A tyrosine near the end of the chain offers a broad aromatic surface on the target, a DUF4144 family protein from Neptunomonas. A 93-residue minibinder lays its strands and loops across this residue and the largely hydrophobic patch beside it. All structures and binding effects described here are computed, not measured.

Target sequence: MRWPALLSYVGDNELVFIANQSEWMSDSDLQSPHFDEGDRIIDTDGCLYQPEKSEKGIELVKLEEKYTLEDLVGLVQAHMFEQAGATCVSKVGATSIDQLMTIMEALSEYDKP

Starting binder: NMTVRVPSTPKAMATAYVTKDGVEYTLLIVARKQPDGKSVRPVTAFAFNADGLLLESWKPELEIEEKDGTFYVTAILTDENTGETLTVEYTIN

This is the structural model for those sequences.
Amino acid sequence: MRWPALLSYVGDNELVFIANQSEWMSDSDLQSPHFDEGDRIIDTDGCLYQPEKSEKGIELVKLEEKYTLEDLVGLVQAHMFEQAGATCVSKVGATSIDQLMTIMEALSEYDKP
Amino acid sequence: NMTVRVPSTPKAMATAYVTKDGVEYTLLIVARKQPDGKSVRPVTAFAFNADGLLLESWKPELEIEEKDGTFYVTAILTDENTGETLTVEYTIN
Repeated sequence: MRWPALLSYVGDNELVFIANQSEWMSDSDLQSPHFDEGDRIIDTDGCLYQPEKSEKGIELVKLEEKYTLEDLVGLVQAHMFEQAGATCVSKVGATSIDQLMTIMEALSEYDKP
Repeated sequence: NMTVRVPSTPKAMATAYVTKDGVEYTLLIVARKQPDGKSVRPVTAFAFNADGLLLESWKPELEIEEKDGTFYVTAILTDENTGETLTVEYTIN
């Protein structure tokens, strides 16, 4: 697992940016037992993880699937399209997953209370 | 050097499609509305080329001014290599 990572809920275009393991472990909303089977966490290498409840909280089970940069750009564009004012999202991309995470970090500051 | 005005928004994020001297840019400006709704904090801005690739040489400067409950955002992006600028102005209500 390489941080930062993105949490994607199945059926939802909203993405949750998670900066590091400490924020993952300490966020009570993220440590909720309500994850569905299709929910995914995608790390900075594009590796997919399934969040599963365990005795110690929520554990991340690494999947064999891996997202490409193009896959992640698509997810971020869908996320931006759901927000008002984001009319030119098809022109928002990146040359690396690291760049895309920088964009997502900025977007997460926008959404946080 | 070019200034673009974007329609007002209840959100602190804005995108703008700009063509300057035949070159297409997409600008993403990000600011954070504080939880109490009484202020907006500038975060950053990005410029992308026509293919959607981030233009790293373009550096942002954001200014936010409040007047009568309306926030006026000015984002100035400057290309470090050429000195060219793109300016986006919008309001947050």

Every swap is made in the binder and judged against the working design, the best one up to that point.

## Phe48→Met

Does Phe48→Met make the binder bind better? No, it is predicted to bind worse. Phe48, on strand 4, rests against target Val92 and Ile103. With methionine, the binder cannot be placed reliably, so it is only an inference that a flexible chain fills this space less well than a ring.

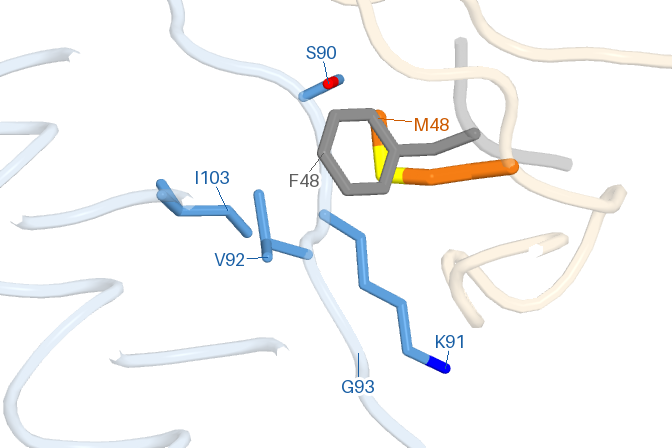
Phe48→Met near target Val92 and Ile103, with the old side chain gray, the new one orange and target residues blue. Dashes in these pictures mark polar contacts in a single prediction; only those that persist from model to model count as bonds in the text.

## Phe48→Tyr

If Phe48→Tyr is made, does binding suffer? Yes, predicted binding drops. Tyrosine keeps the ring but adds a hydroxyl, which may be costly to bury against target Val92 and Ile103. The modelled complex is too uncertain to confirm this.

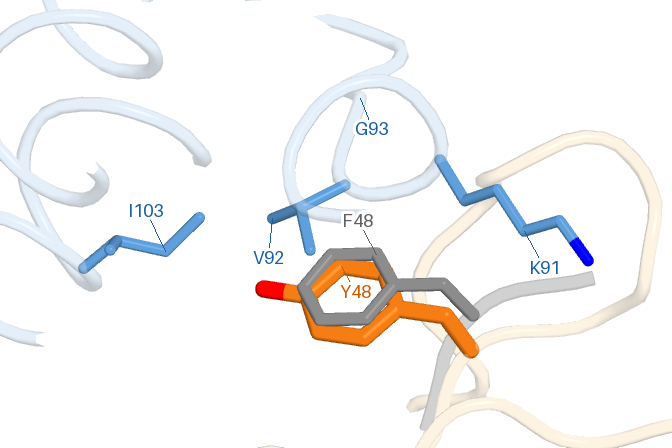
Phe48→Tyr near target Val92 and Ile103.

## Phe48→Gln and Glu56→Phe

What do Phe48→Gln and Glu56→Phe do to affinity? They are expected to reduce it. A polar amide replaces the ring facing target Val92 and Ile103, while phenylalanine cannot reproduce Glu56's hydrogen bond to target Gln99. Either could matter, and no dependable structure emerges.

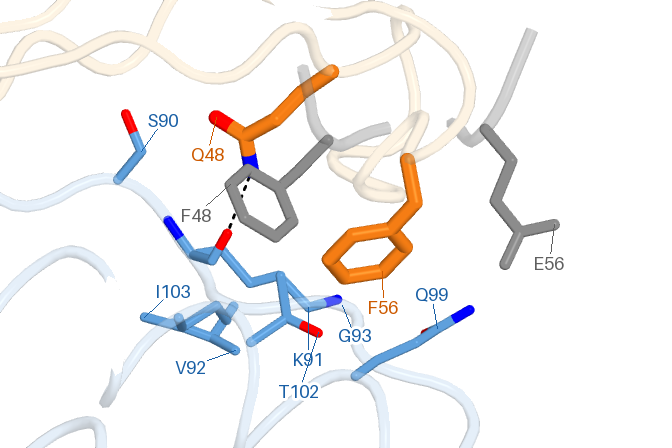
Phe48→Gln and Glu56→Phe with target Val92, Gln99 and Ile103.

## Glu56→Tyr

Is there any benefit from Glu56→Tyr? None, it is a predicted liability. A bulky ring in this loop may be a poorer partner for target Gln99 than the hydrogen-bonding carboxylate, though where the tyrosine settles is unclear.

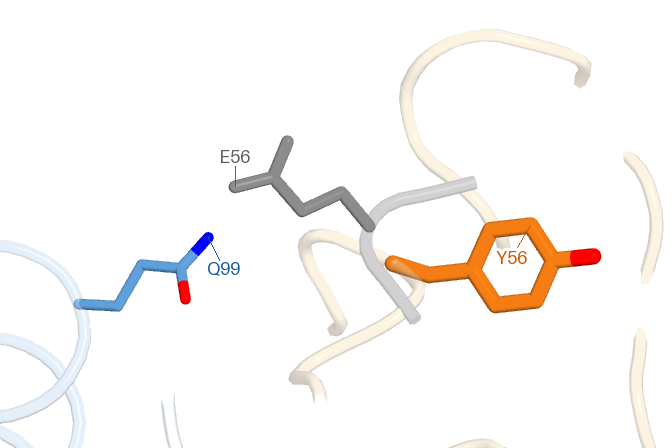
Glu56→Tyr beside target Gln99.

## Arg41→Asn and Phe46→Leu

Before Arg41→Asn and Phe46→Leu go on the order sheet, do they hurt binding? Yes, computed binding suffers. On strand 4, Arg41 forms a salt bridge with target Glu109, and Phe46 covers target Thr102, Ile103 and Ala106. Losing the charge, the ring or both may be responsible, but the new arrangement is unresolved.

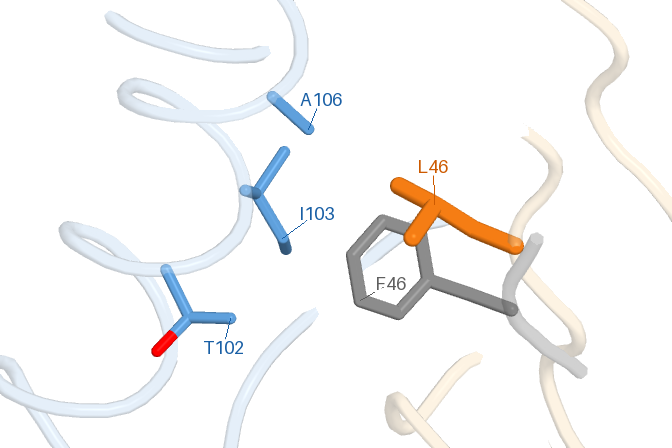
Phe46→Leu with target Thr102, Ile103 and Ala106.

## Leu28→Gln

Does Leu28→Gln improve binding? No, the prediction is weaker binding. Leu28 reaches from strand 3 to target Met80, a greasy neighbour that probably suits an amide poorly. The variant has no trustworthy placement, and the starting binder remains the working design.

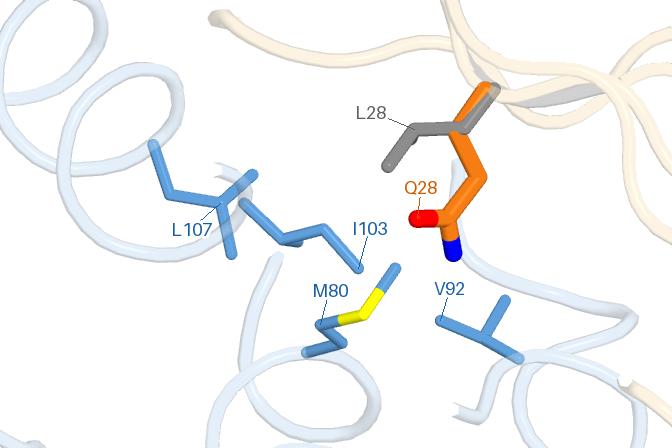
Leu28→Gln, laid onto the earlier design's pose, with target Met80, Val92, Ile103 and Leu107.

## Leu53→Gly

If Leu53→Gly is made, is binding harmed? No, it is predicted to hold about steady. This loop position gives up its contact with target Thr95, suggesting that the contact contributes little, or that new packing between binder Glu56 and target Gln99 compensates. Leucine stays.

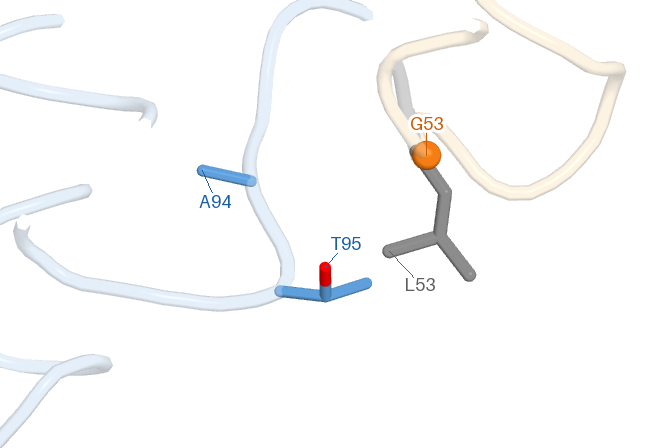
Leu53→Gly beside target Ala94 and Thr95.

## Thr15→Phe

A basic question: what does Thr15→Phe do to affinity? It raises predicted affinity. Threonine on strand 2 only grazes target Thr87 and Cys88, whereas phenylalanine nestles among target Met80, Ala86, Val89 and Val92. The ring appears to fill a hydrophobic hollow that the small, polar side chain leaves vacant. Phe15 joins the working design.

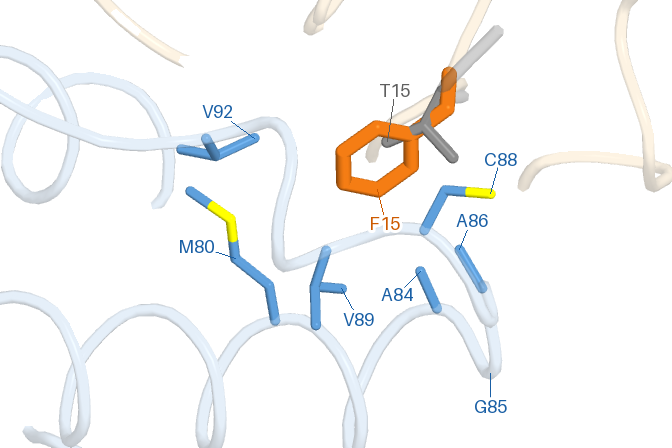
Thr15→Phe among target Met80, Ala86, Val89 and Val92.

## Pro7→Glu and Ala12→Gly

Any binding benefit from Pro7→Glu and Ala12→Gly? Yes, a large predicted one. Neither old residue has a lasting target contact in the working design. Now Glu7 on strand 1 brushes target Thr87, and Gly12 on strand 2 brushes target Tyr110. Binder Thr9, Met13 and Pro35 gain packing against target Ala84, Tyr110 and Pro113, respectively, although Met13 leaves target Gln83.

The new residues' faint contacts do not explain so large a gain; a freer backbone may let their neighbours settle. Both swaps are kept, their separate shares unknown.

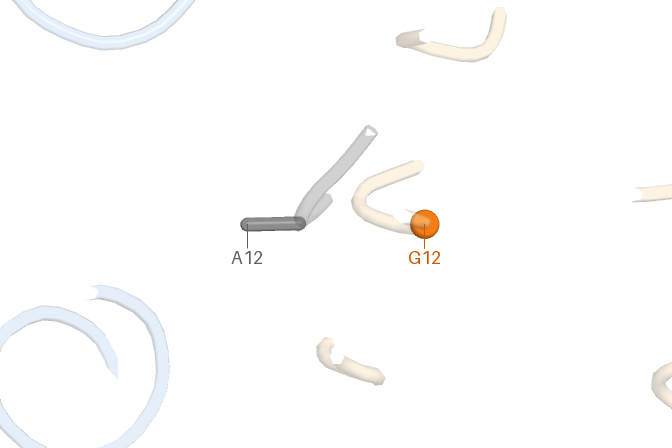
Ala12→Gly, with the old binder laid onto the new pose and no target residue near enough to draw.

## Met13→His and Val43→Phe

Before ordering Met13→His and Val43→Phe, should we expect harm? Yes, modelled binding suffers badly. Histidine retains methionine's partners, target Leu107 and Tyr110, but is more polar. The bulkier Phe43 trades target Ala106 for Tyr110 while staying against Glu109, and binder Leu28 parts from target Met80. Buried polarity or crowding could be the cause.

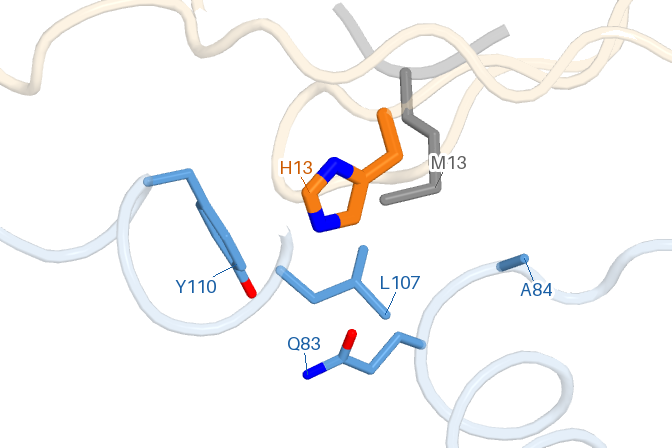
Met13→His near target Leu107 and Tyr110.

## Phe46→Met and Leu53→Ile

Do Phe46→Met and Leu53→Ile strengthen binding? No, computed binding weakens. Met46 keeps target Ile103 but loses Thr102 and Ala106, while Ile53 meets target Thr95 just as leucine does. Thinner coverage of the target helix seems the likelier cause, although neither swap is tested alone.

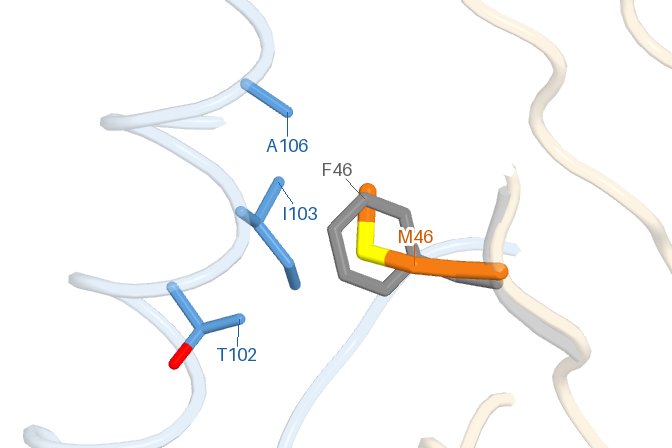
Phe46→Met with target Thr102, Ile103 and Ala106.

## Thr26→Ile and Pro35→Ser

If Thr26→Ile and Pro35→Ser are made, does binding suffer? Yes, it is expected to. Position 26 on strand 3 lies against target Lys91 either way, but serine gives up the loop's contact with target Pro113, and binder Lys11 slips off target Tyr110. A looser hold on the target's tail may explain the decline.

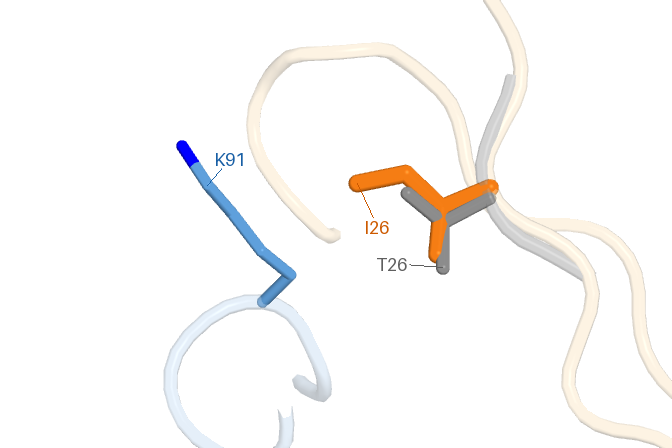
Thr26→Ile beside target Lys91.

## Thr9→Leu and Ala31→Val

How do Thr9→Leu and Ala31→Val affect affinity? They are predicted to raise it. On strand 1, leucine gives up threonine's hydrogen bond to target Tyr110 but extends its packing from target Ala84 to Ala86 as well. Binder Pro10 now touches that same Ala84 and hydrogen-bonds to target Tyr110 through its backbone.

Position 31 only skims target Tyr110 before and after, so a snugger strand 1 is a plausible, unproven explanation. Both swaps carry forward.

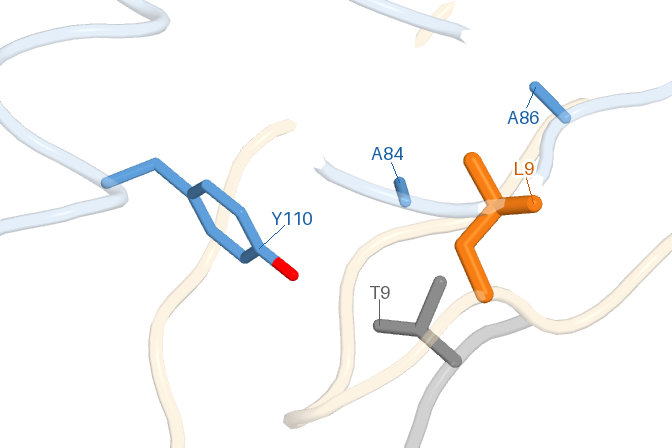
Thr9→Leu with target Ala84, Ala86 and Tyr110.

## Arg41→Trp

Is anything gained from Arg41→Trp? Nothing, it is a major predicted liability. In the working design, Arg41 hydrogen-bonds to the backbone of target Glu109 and Lys112, whereas tryptophan finds no stable partner. Binder Arg32 picks up a salt bridge with target Glu109, apparently too little to replace those bonds and others lost from strand 1.

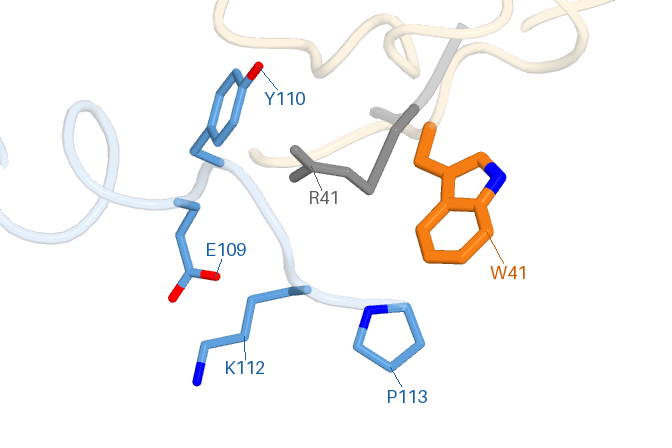
Arg41→Trp near target Glu109 and Lys112.

## Met13→Tyr and Arg32→Tyr

Before Met13→Tyr and Arg32→Tyr are ordered, do they hurt binding? Yes, predicted binding falls sharply. Tyr13 leaves target Tyr110 for Met80 and Ala84, keeping Leu107 and hydrogen-bonding to the Met80 backbone. Tyr32 still lies along the target's tail, but lacks arginine's hydrogen bonds to the backbone of target Tyr110, Asp111 and Lys112. That loss, or the bulk at position 13, may outweigh the new contacts.

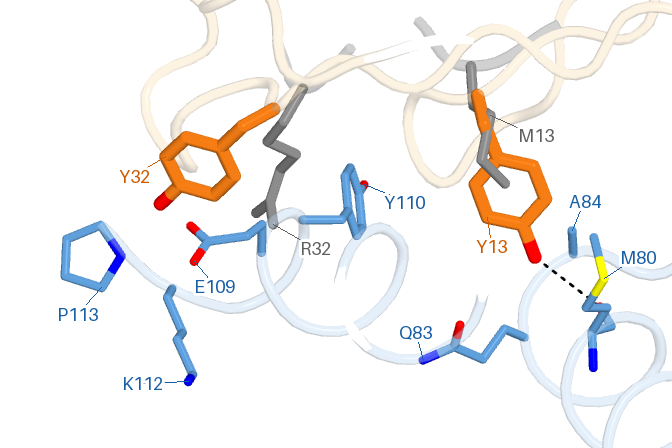
Met13→Tyr and Arg32→Tyr with target Met80, Ala84, Tyr110, Lys112 and Pro113.

## Phe15→Ile and Val31→Ala

Do Phe15→Ile and Val31→Ala make a better binder? No, modelled binding is far worse. Phe15 contacts target Met80, Ala86, Cys88 and Val92, while the shorter isoleucine scarcely reaches Ala86. Position 31 stays marginal on returning to alanine. An emptied hollow is the likely cause, consistent with the effect of Thr15→Phe alone.

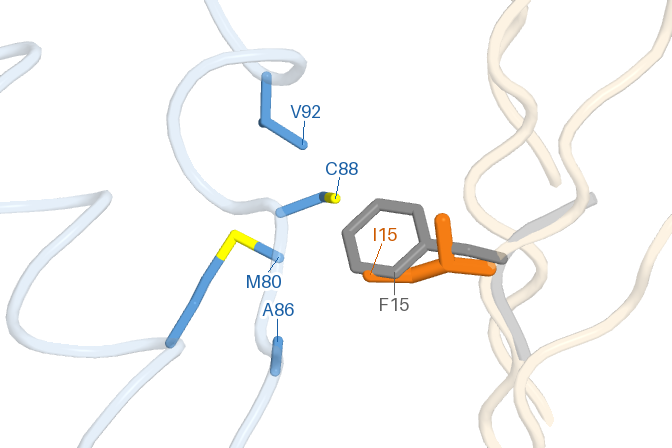
Phe15→Ile among target Met80, Ala86, Cys88 and Val92.

## Pro10→Ile

If Pro10→Ile is made, does binding suffer? Yes, the predicted loss is large. Local contacts do not explain it, since isoleucine keeps and even adds to proline's interactions with target Ala84 and Tyr110. Farther away, binder Val30 loses target Ala106, and binder Arg32 and Pro35 lose target Pro113. Proline's rigidity may help keep the binder aligned.

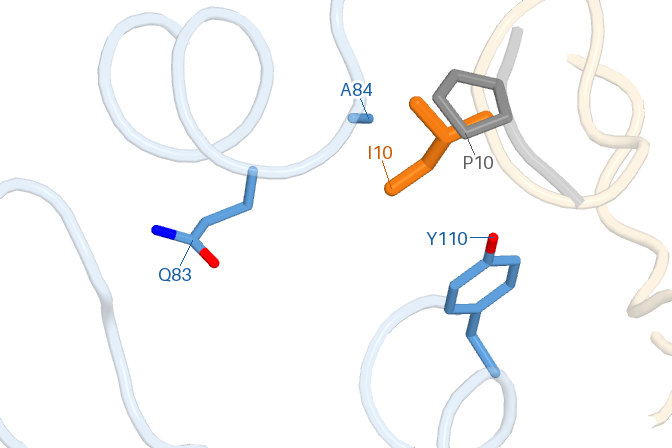
Pro10→Ile near target Gln83, Ala84 and Tyr110.

## The resulting binder

The best design overall carries Pro7→Glu, Thr9→Leu, Ala12→Gly, Thr15→Phe and Ala31→Val. It is predicted to bind far better than the start, with a confidently modelled interface.

Final sequence: NMTVRVESLPKGMAFAYVTKDGVEYTLLIVVRKQPDGKSVRPVTAFAFNADGLLLESWKPELEIEEKDGTFYVTAILTDENTGETLTVEYTIN

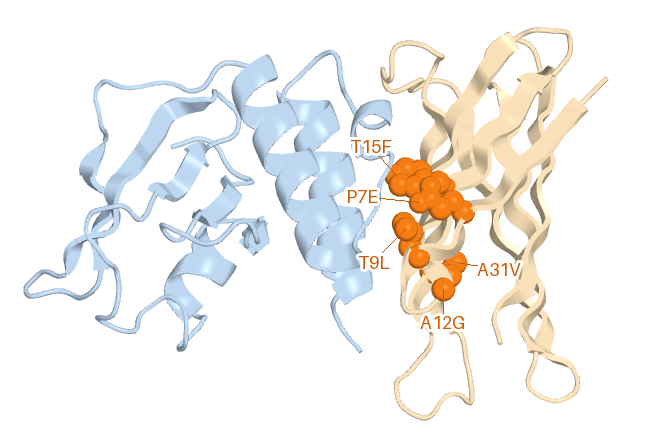
The final complex, with the target pale blue, the binder pale orange and side chains that differ from the start as orange spheres.

## What does this target want?

The predictions favor a hydrophobic centre on the binder: Phe15 in the hollow by target Met80 and Val92, Leu28 against target Met80, and Phe48 against target Val92 and Ile103. Paired swaps also support keeping Phe46 and Val43 on the target helix, Met13 by target Leu107 and Tyr110, and Pro35 by target Pro113.

Around the rim, they favor hydrogen-bonding side chains: Arg41, and probably Arg32, for the backbone of the target's tail, and Glu56 for target Gln99. They also favor keeping binder Pro10, with Glu7 and Gly12 as one helpful pair and Leu9 and Val31 as another. Binder position 53 tolerates losing its side chain.

They disfavor smaller or more polar residues in the centre, and aromatic rings in place of the rim's charged side chains. Extra bulk seems most useful where there is a hollow to fill, and added local contacts need weighing against those lost elsewhere.